# Reading a nanobody interface on the antitoxin HigA, one substitution at a time

The target is HigA, the antitoxin component of the HigAB toxin-antitoxin module from Rhizobium; the sequence used here may be only one domain of it. In such modules, the antitoxin keeps its partner toxin in check.

Target sequence (HigA): MFASDTSQELQNENEYRAALAEIRPYFEGEPDEGSDEAARFRMLFILIENYEAEHYPAVPAKATKTR

The binder is a nanobody, a single antibody domain of 116 residues that meets its target mainly through three loops, CDR1, CDR2 and CDR3. All numbering runs sequentially along each chain as shown.

Starting nanobody: QVQLQESGGGLVQAGGSLRLSCAASGNIVSRYAMGWYRQAPGKEREFVAGIYGGKIKYADSVKGRFTISRDNAKNTVYLQMNSLKPEDTAVYYCAAGITFYEWLYWGQGTQVTVSS

In silico complex, binder last:
Amino acid sequence: MFASDTSQELQNENEYRAALAEIRPYFEGEPDEGSDEAARFRMLFILIENYEAEHYPAVPAKATKTR
Amino acid sequence: QVQLQESGGGLVQAGGSLRLSCAASGNIVSRYAMGWYRQAPGKEREFVAGIYGGKIKYADSVKGRFTISRDNAKNTVYLQMNSLKPEDTAVYYCAAGITFYEWLYWGQGTQVTVSS
């Protein structure tokens, strides 16, 4: 069954944080064009972006810690 | 792994301009969210500008005066600061992250001082 791209959403902070953890390696290692990994990266990017748009301020207010 | 080095800070009179640069080690500027934060004495570090893919964001206090840009071939991010005010005085930090809300790497900072 195709999980519809338009119906999938991250439901809570735990899922959001898991998505952040899953997507991080794709930033450090570019997936092959057309691969399942590249498709997963794009999906995670959209899910994370949508969650942030709904739950976070439009402009970040403060930085995370620097230590 | 990733190291970020800011440069271009200094002392400038109000109304003047500076351009900050953030040179990154590693293959990151084209794929990561890149941002500039600043921290004035006794205050929390605050967002100034960010660029991520085709999306650019600015803090309200700098809109119209500051411009963020990047050069992917040089793996470098810039912050053009025009019409500087004394309230812009701060240490400016470059950051790279997964999103504008999840920053992974920070530079050492560069001092900008705007005299009236």
């Amino acid at each position: 069954m195709f999980a519809s791209d338009t119906s999938q959403e991250l439901q809570n902070e735990n899922e959001y944080r898991a998505a952040l953890a899953e997507i991080r390696p794709y930033f450090e290692g570019e997936p092959d064009e057309g691969s399942d990994e590249a498709a997963r990266f794009r999906m995670l990017f959209i899910l994370i972006e949508n969650y942030e748009a709904e739950h976070y301020p439009a402009v970040p207010a403060k930085a995370t810690k620097t230590r | 792994q990733v190291q970020l080095q800011e440069s271009g800070g200094g002392l400038v009179q109000a109304g003047g301009s500076l351009r900050l640069s953030c040179a990154a080690s590693g293959n990151i500027v084209s794929r990561y969210a890149m941002g500039w934060y600043r921290q004035a004495p006794g205050k929390e570090r605050e967002f100034v500008a960010g660029i991520y893919g085709g999306k650019i964001k600015y803090a309200d206090s700098v809109k119209g005066r500051f411009t963020i840009s990047r050069d992917n071939a040089k793996n470098t991010v810039y912050l053009q600061m025009n019409s500087l005010k004394p309230e812009d005085t701060a240490v400016y930090y470059c950051a790279a992250g997964i999103t504008f809300y999840e920053w992974l790497y920070w530079g050492q900072g560069t001092q900008v001082t705007v005299s009236s």

The site on the target has two parts. One is a helical face where greasy residues (Leu20, Ile23, Phe27, Phe45, Ile48) sit among charged ones (Arg17, Arg24, Glu28, Glu49, Glu52). The other is a loop running from Tyr56 through Pro57, Ala58, Val59 and Pro60 to Lys62 and Ala63.

In the starting model, the nanobody's CDR3 reached both parts. Its Ile98, Thr99, Glu102, Leu104 and Tyr105 met the helices, while Tyr101 bridged Glu52 and the loop. From CDR1, Arg31 and Tyr32 met the target's Glu30 and Phe27. From CDR2, Tyr52 and Lys55 met Phe45 and Glu49, and Lys57 met Ala58. Framework residues of the nanobody covered the far end of the loop.

The structures and the verdicts below all come from computation; nobody has measured whether any of these designs binds. Each round changed the best design so far, called the parent sequence.

## Round 1: threonine in place of Tyr105

Threonine in place of Tyr105, in CDR3, was predicted to bind much worse, so the parent sequence stayed as it was. Tyr105 had made a hydrogen bond to the target's Glu28. The model could not place the variant with confidence, so its new contacts are unknown. Threonine keeps a hydroxyl but is much shorter and has no ring, so it probably could not replace what tyrosine did here.

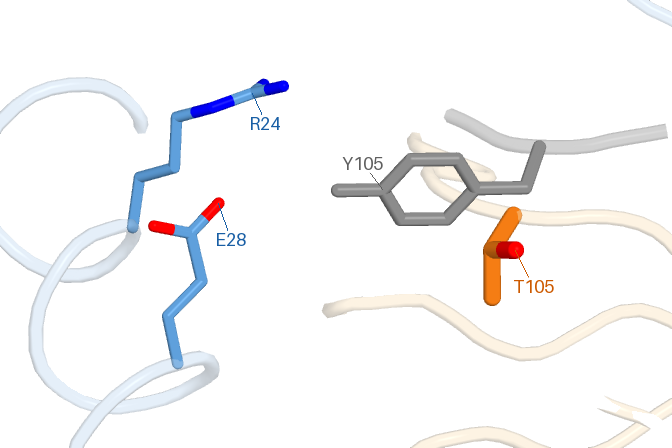
Threonine in place of the binder's Tyr105, with the old side chain in gray, the new one in orange and the target's Arg24 and Glu28 in blue. Only one of the repeated predictions is pictured each time, with dashes for its possible hydrogen bonds; the text goes by what most predictions agree on, which may be fewer bonds.

## Round 2: asparagine in place of Thr99

Asparagine in place of Thr99, also in CDR3, brought a large predicted loss and was not kept. Thr99 had rested against the target's Glu52 and shared a hydrogen bond with it. Asparagine can form hydrogen bonds too, yet the variant had no reliable modelled position. Polarity alone was apparently not enough; the larger side chain may have fitted less well.

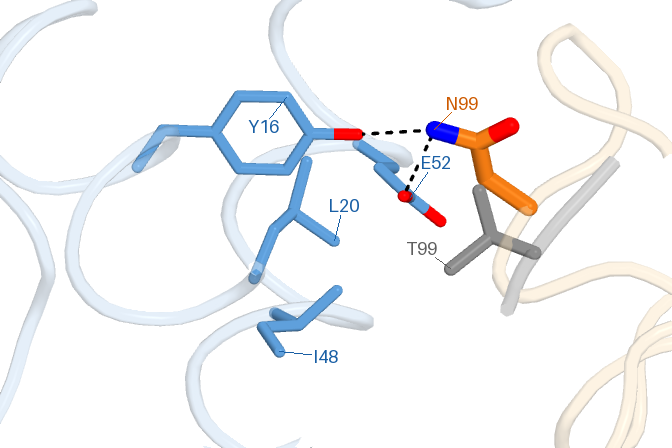
Asparagine in place of the binder's Thr99, near the target's Tyr16, Leu20, Ile48 and Glu52.

## Round 3: arginine in place of Lys55

Arginine in place of Lys55, in CDR2, was inferior by the computed score, and the parent sequence was retained. Lys55 had formed a salt bridge with the target's Glu49. Arginine carries the same positive charge, so a simple charge count would have called this swap safe. The variant's pose was too uncertain to read, but arginine's bulkier head group may have suited the spot less well.

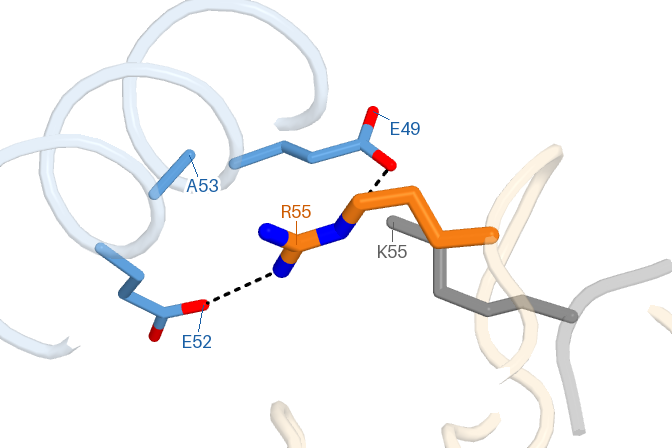
Arginine in place of the binder's Lys55, near the target's Glu49, Glu52 and Ala53.

## Round 4: valine in place of Ala59, tryptophan in place of Glu102

Valine in place of Ala59 (CDR2) and tryptophan in place of Glu102 (CDR3) were together predicted to be harmless, scoring about level with the parent sequence, which was left unchanged. Residue 59 only grazed the target's Val59 before and after. At 102, both glutamate and tryptophan lay against the target's Leu20. Elsewhere, the nanobody's Arg31 gained a hydrogen bond to the backbone of the target's Phe27, while its Tyr37 and Glu44 lost their contacts with Ala63 and Lys62. These gains and losses may have offset each other.

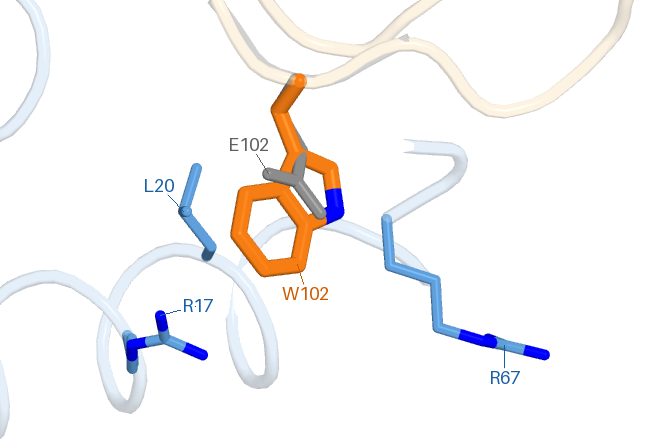
Tryptophan in place of the binder's Glu102, near the target's Arg17, Leu20 and Arg67.

## Round 5: proline in place of Arg31, arginine in place of Tyr32

Proline in place of Arg31 and arginine in place of Tyr32, neighbors in CDR1, were together predicted to be very harmful and went no further. Arg31 had formed a salt bridge with the target's Glu30, and Tyr32 had lain against Phe27. The variant could not be placed dependably. Proline has no charge to offer Glu30, and arginine has no aromatic ring to offer Phe27, so either change could have hurt; the pair does not say which did.

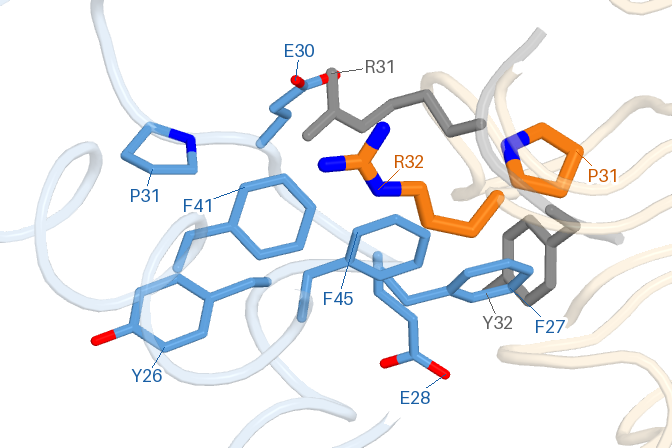
Proline and arginine in place of the binder's Arg31 and Tyr32, near target residues including Phe27, Glu28, Glu30 and Phe45.

## Round 6: threonine in place of Lys55

Threonine in place of Lys55 was predicted to bind worse, and the lysine stayed. This was the same CDR2 position that had faced the target's Glu49 through a salt bridge in round 3. Threonine is short and uncharged, so it could not have kept that bridge, which likely explains the loss, although the model gave no trustworthy pose. Read with round 3, the result suggests that both the charge and the shape of lysine matter here.

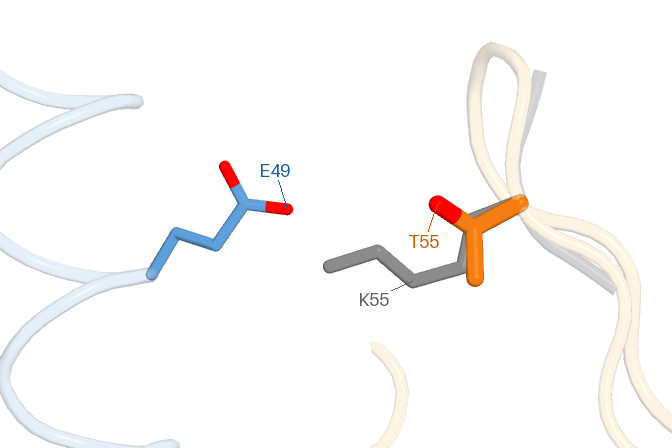
Threonine in place of the binder's Lys55, laid onto the earlier design's pose, near the target's Glu49.

## Round 7: phenylalanine in place of Tyr101, threonine in place of Leu104

Phenylalanine in place of Tyr101 and threonine in place of Leu104, both in CDR3, gave a predicted loss, and neither was adopted. Tyr101 had nestled among the target's Glu52, Tyr56 and Pro60 and had hydrogen-bonded to the backbone of Pro57 and Ala58. Leu104 had covered part of Arg24. The new contacts could not be modelled with confidence. Phenylalanine lacks the hydroxyl needed for those hydrogen bonds, and threonine offers less greasy surface than leucine; the blame cannot be divided between them.

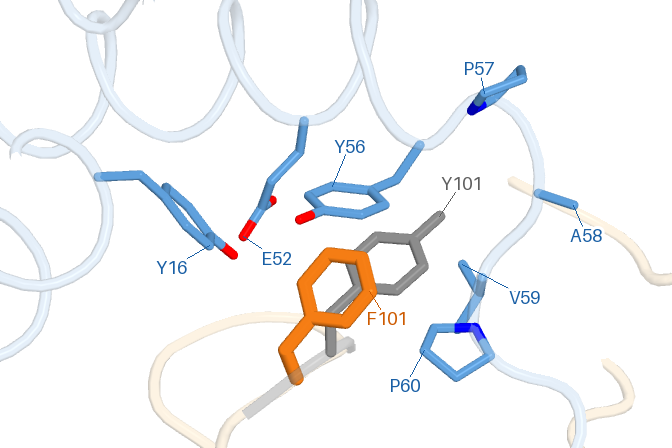
Phenylalanine in place of the binder's Tyr101, near the target's Glu52, Tyr56, Pro57, Ala58 and Pro60.

## Round 8: lysine in place of Gly53, valine in place of Ala59

Lysine in place of Gly53 and valine in place of Ala59, both in CDR2, were together superior by the computed score, and both were carried into the parent sequence. Gly53 had made no lasting contact with the target; Lys53 lay against Phe45, probably through the greasy part of its chain. Residue 59 still only grazed the target's Val59. The gain came even though Arg31 lost its salt bridge with Glu30. The new contact at 53 is a plausible source, but the two substitutions were not tested apart.

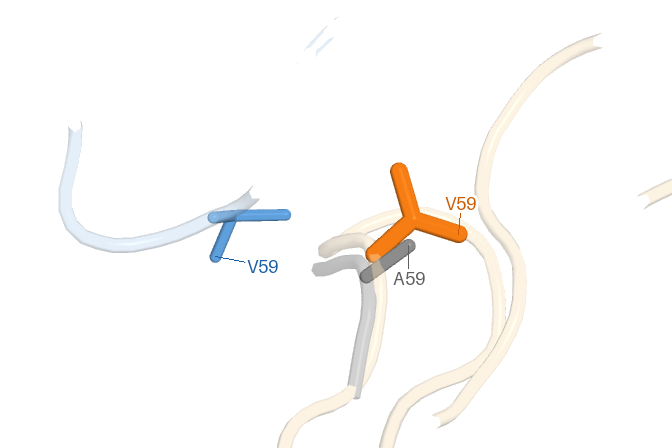
Valine in place of the binder's Ala59, near the target's Val59.

## Round 9: leucine in place of Tyr101, tyrosine in place of Leu104

Leucine in place of Tyr101 and tyrosine in place of Leu104 brought a large predicted loss, so the parent sequence did not change. The target's loop and Glu52 had surrounded Tyr101, and Arg24 had met Leu104. No firm pose emerged for the variant. Leucine at 101 has neither the ring nor the hydroxyl of tyrosine, which may account for much of the damage, though the change at 104 could have added to it.

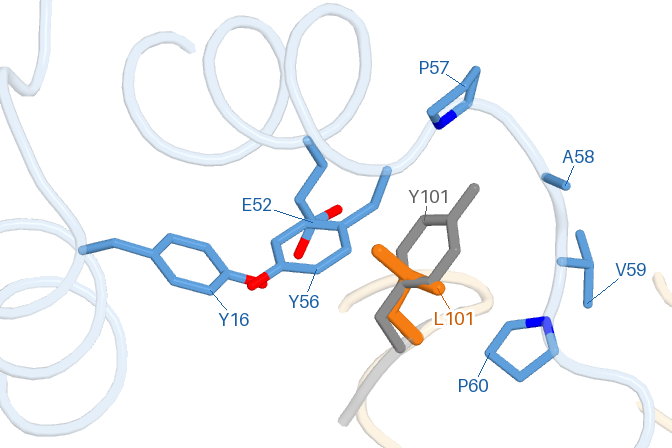
Leucine in place of the binder's Tyr101, near the target's Glu52, Tyr56, Pro57, Ala58 and Pro60.

## Round 10: leucine in place of Phe100, phenylalanine in place of Tyr101

Leucine in place of Phe100 and phenylalanine in place of Tyr101 were predicted to bind worse, and both were dropped. This time the contacts could be read. Leu100 settled against the target's Pro60, which Phe100 had only brushed. Phe101 still touched Glu52, Tyr56 and Pro60, and reached Pro57 and Val59 as well. What it lacked were tyrosine's hydrogen bonds to the backbone of Pro57 and Ala58. The nanobody's Tyr52 also lost contact with Phe27, while its Lys57 gained one with Val59. The missing hydrogen bonds probably outweighed the added greasy contact.

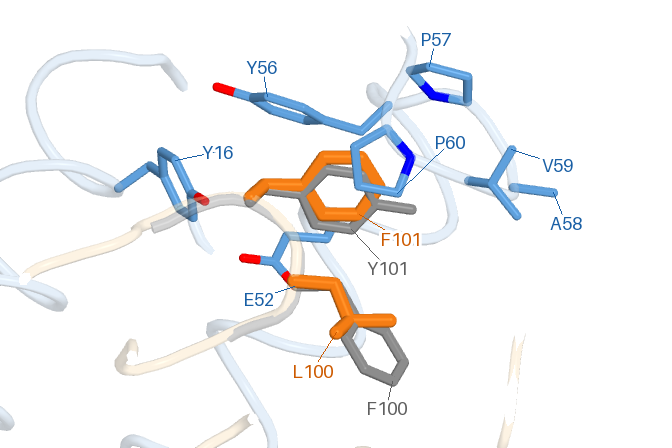
Leucine and phenylalanine in place of the binder's Phe100 and Tyr101, near the target's Glu52, Tyr56, Pro57, Val59 and Pro60.

## Round 11: leucine in place of Ile98

Leucine in place of Ile98, in CDR3, gave a predicted gain and joined the parent sequence. Ile98 had been resting against the target's Phe27 alone. Leu98 touched Phe27, Leu20 and Arg24. The two side chains are equally greasy and have the same number of atoms, so the benefit probably came from leucine's different branching, which let it meet more of the helical face. This was a single substitution, so the credit is its own.

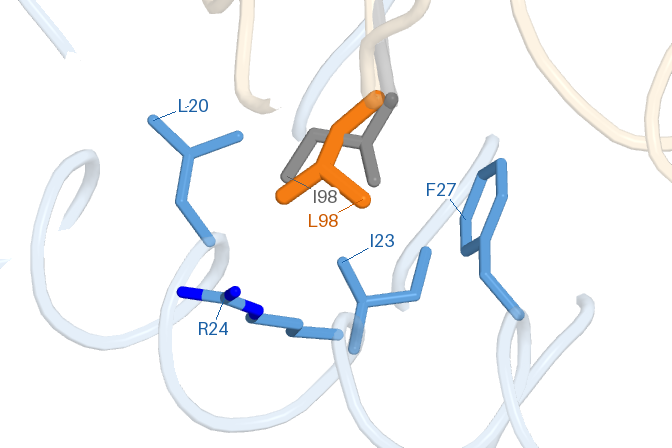
Leucine in place of the binder's Ile98, near the target's Leu20, Ile23, Arg24 and Phe27.

## Round 12: glutamine in place of Tyr101, valine in place of Leu104

Glutamine in place of Tyr101 and valine in place of Leu104 were far inferior by the computed score and were set aside. In the parent sequence, Tyr101 touched the target's Glu52, Tyr56, Pro57 and Pro60 and hydrogen-bonded to the backbone of Pro57 and Ala58; Leu104 lay over Arg24. The variant's contacts could not be determined. Glutamine is polar but has no ring to set against the prolines and Tyr56, a likely weakness, while valine's share remains unknown.

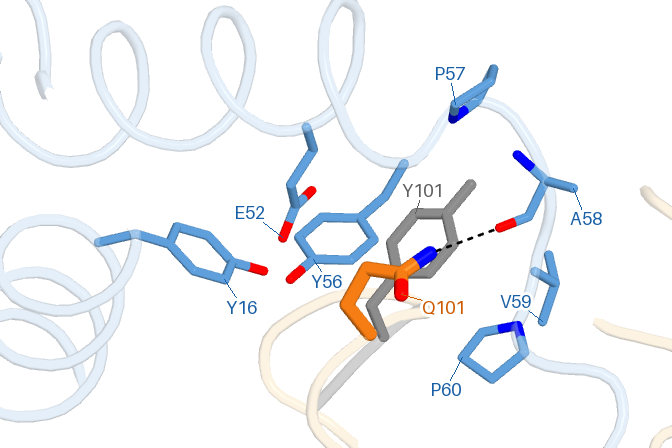
Glutamine in place of the binder's Tyr101, near the target's Glu52, Tyr56, Pro57, Ala58 and Pro60.

## Round 13: tyrosine in place of Lys57, methionine in place of Leu98

Tyrosine in place of Lys57 (CDR2) and methionine in place of Leu98 (CDR3) were together predicted to bind far worse, and the parent sequence held. Lys57 had hydrogen-bonded to the backbone of the target's Ala58, while Leu98 had covered Leu20, Arg24 and Phe27. The model offered no dependable view of the variant. Methionine is greasy like leucine, so the bulky ring at 57 may be the larger problem, but the pair leaves that open.

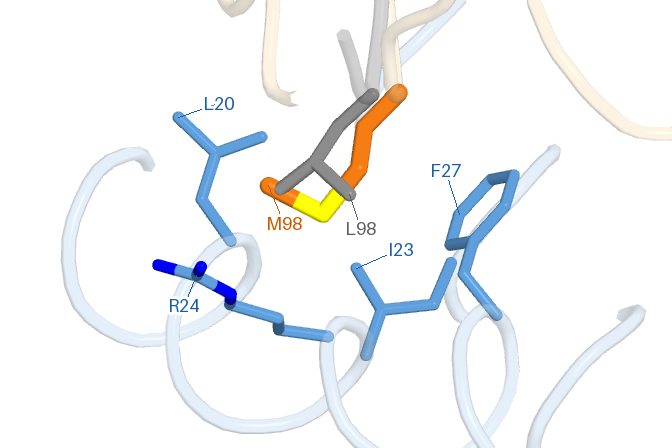
Methionine in place of the binder's Leu98, near the target's Leu20, Ile23, Arg24 and Phe27.

## Round 14: threonine in place of Ile28, tryptophan in place of Glu102

Threonine in place of Ile28 (CDR1) and tryptophan in place of Glu102 (CDR3) were together predicted to be helpful, and both entered the parent sequence. Residue 28 had no lasting contact with the target either way. Glu102 had formed a salt bridge with Arg17 and touched Leu20; Trp102 gave up the bridge but spread over Tyr16, Arg17 and Leu20. The nanobody's Tyr105 also gained a hydrogen bond to Arg24. The broad aromatic surface may explain the gain. Still, tryptophan had made no difference in round 4, in another background and with another partner, so its credit remains uncertain.

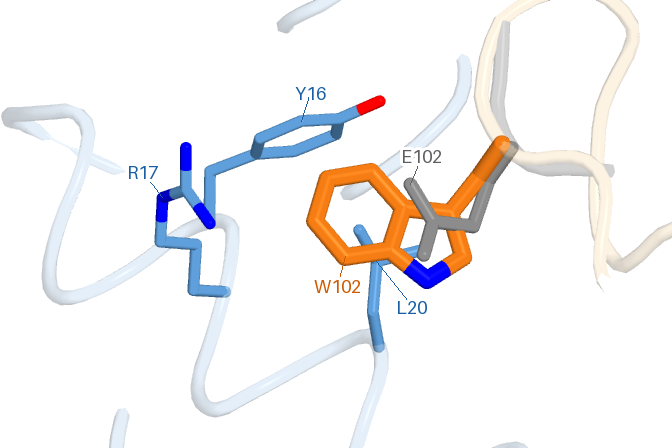
Tryptophan in place of the binder's Glu102, near the target's Tyr16, Arg17 and Leu20.

## Round 15: threonine in place of Tyr101

Threonine in place of Tyr101 was predicted to be very harmful, and the tyrosine stayed. Here position 101 changed alone, so the large loss belongs to it. Tyr101 had kept its contacts with the target's Glu52, Tyr56, Pro57 and Pro60, and its hydrogen bonds to the backbone of Pro57 and Ala58. The variant's pose was unclear. Threonine has a hydroxyl but no ring and little reach, so it probably could not fill the same space.

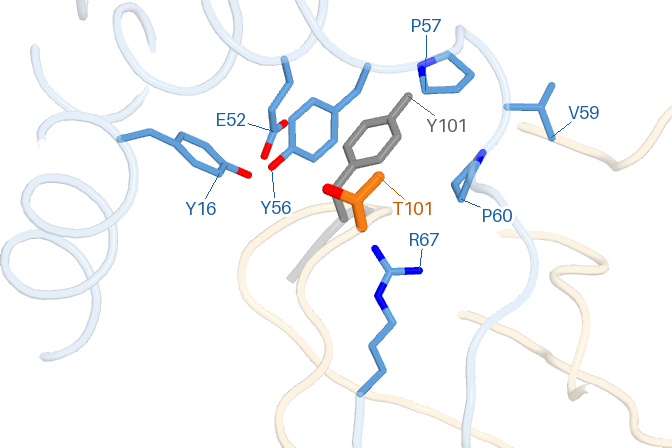
Threonine in place of the binder's Tyr101, laid onto the earlier design's pose, near the target's Glu52, Tyr56, Pro57 and Pro60.

## Round 16: serine in place of Tyr52, arginine in place of Tyr101

Serine in place of Tyr52 (CDR2) and arginine in place of Tyr101 (CDR3) produced a predicted loss and were not taken up. Tyr52 had lain against the target's Phe27 and Phe45; Ser52 made no lasting contact. Arg101 still touched Glu52, Tyr56 and Pro60, but lost Pro57 and the backbone hydrogen bonds. Lys57 lost its hydrogen bond to Ala58 as well. New contacts elsewhere, including a salt bridge between the nanobody's Glu44 and the target's Lys62, did not make up for this. Losing two aromatic rings at once is a likely cause.

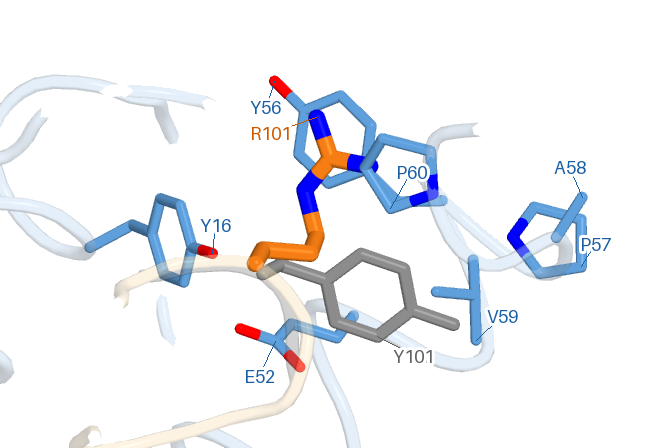
Arginine in place of the binder's Tyr101, near the target's Glu52, Tyr56, Pro57, Ala58 and Pro60.

## Round 17: arginine in place of Leu98, alanine in place of Leu104

Arginine in place of Leu98 and alanine in place of Leu104, both in CDR3, led to a large predicted loss, and the parent sequence stood. Leu98 had covered the target's Leu20, Arg24 and Phe27, and Leu104 had also met Arg24. No reliable pose was available. Arginine would bring a positive charge close to Arg24, while alanine would shrink the greasy surface; both probably hurt, in unknown proportion.

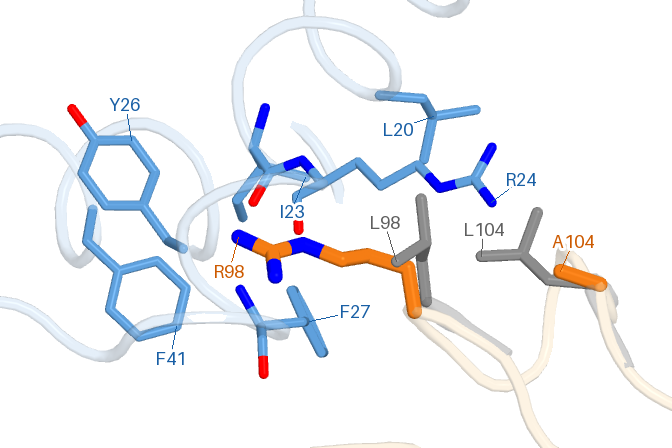
Arginine and alanine in place of the binder's Leu98 and Leu104, laid onto the earlier design's pose, near the target's Leu20, Arg24 and Phe27.

## The best design

The best design was the parent sequence that came out of round 14. It differs from the start by threonine at 28, lysine at 53, valine at 59, leucine at 98 and tryptophan at 102. It was predicted to bind far better than the starting nanobody, though its modelled interface is only moderately confident.

Final nanobody: QVQLQESGGGLVQAGGSLRLSCAASGNTVSRYAMGWYRQAPGKEREFVAGIYKGKIKYVDSVKGRFTISRDNAKNTVYLQMNSLKPEDTAVYYCAAGLTFYWWLYWGQGTQVTVSS

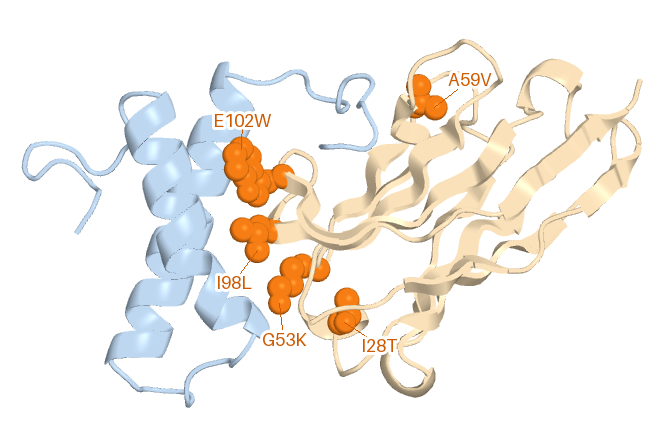
The whole final complex, with the target in pale blue, the binder in pale orange and the side chains that differ from the start as orange spheres.

## What this target wants from a binder

The predictions favor a CDR3 that serves both parts of the site. At 101 they favor tyrosine, with a ring for Tyr56 and the prolines and a hydroxyl for the loop's backbone. Threonine alone was very costly there, and phenylalanine, leucine, glutamine and arginine all lost in pairs. At 98 they favor leucine, which beat isoleucine outright; methionine and arginine lost only alongside other changes. Thr99, beside Glu52, and Tyr105, near Glu28 and Arg24, are best left alone, since the one replacement tried at each was very harmful.

In CDR2, the predictions favor lysine at 55 to face Glu49, and not even arginine was an adequate stand-in. Keeping Tyr52 against the two phenylalanines and Lys57 by Ala58 also looks sensible, as does keeping Arg31 and Tyr32 in CDR1 and Leu104 in CDR3, but these were changed only in combination. Lysine at 53 and tryptophan at 102 look promising on the same terms: each arrived with a partner, and tryptophan had earlier been neutral.

What to avoid, on this evidence, is trimming the aromatic residues that line the site, placing a positive charge beside Arg24, or assuming that a chemically similar side chain will fit as well as the one it replaces.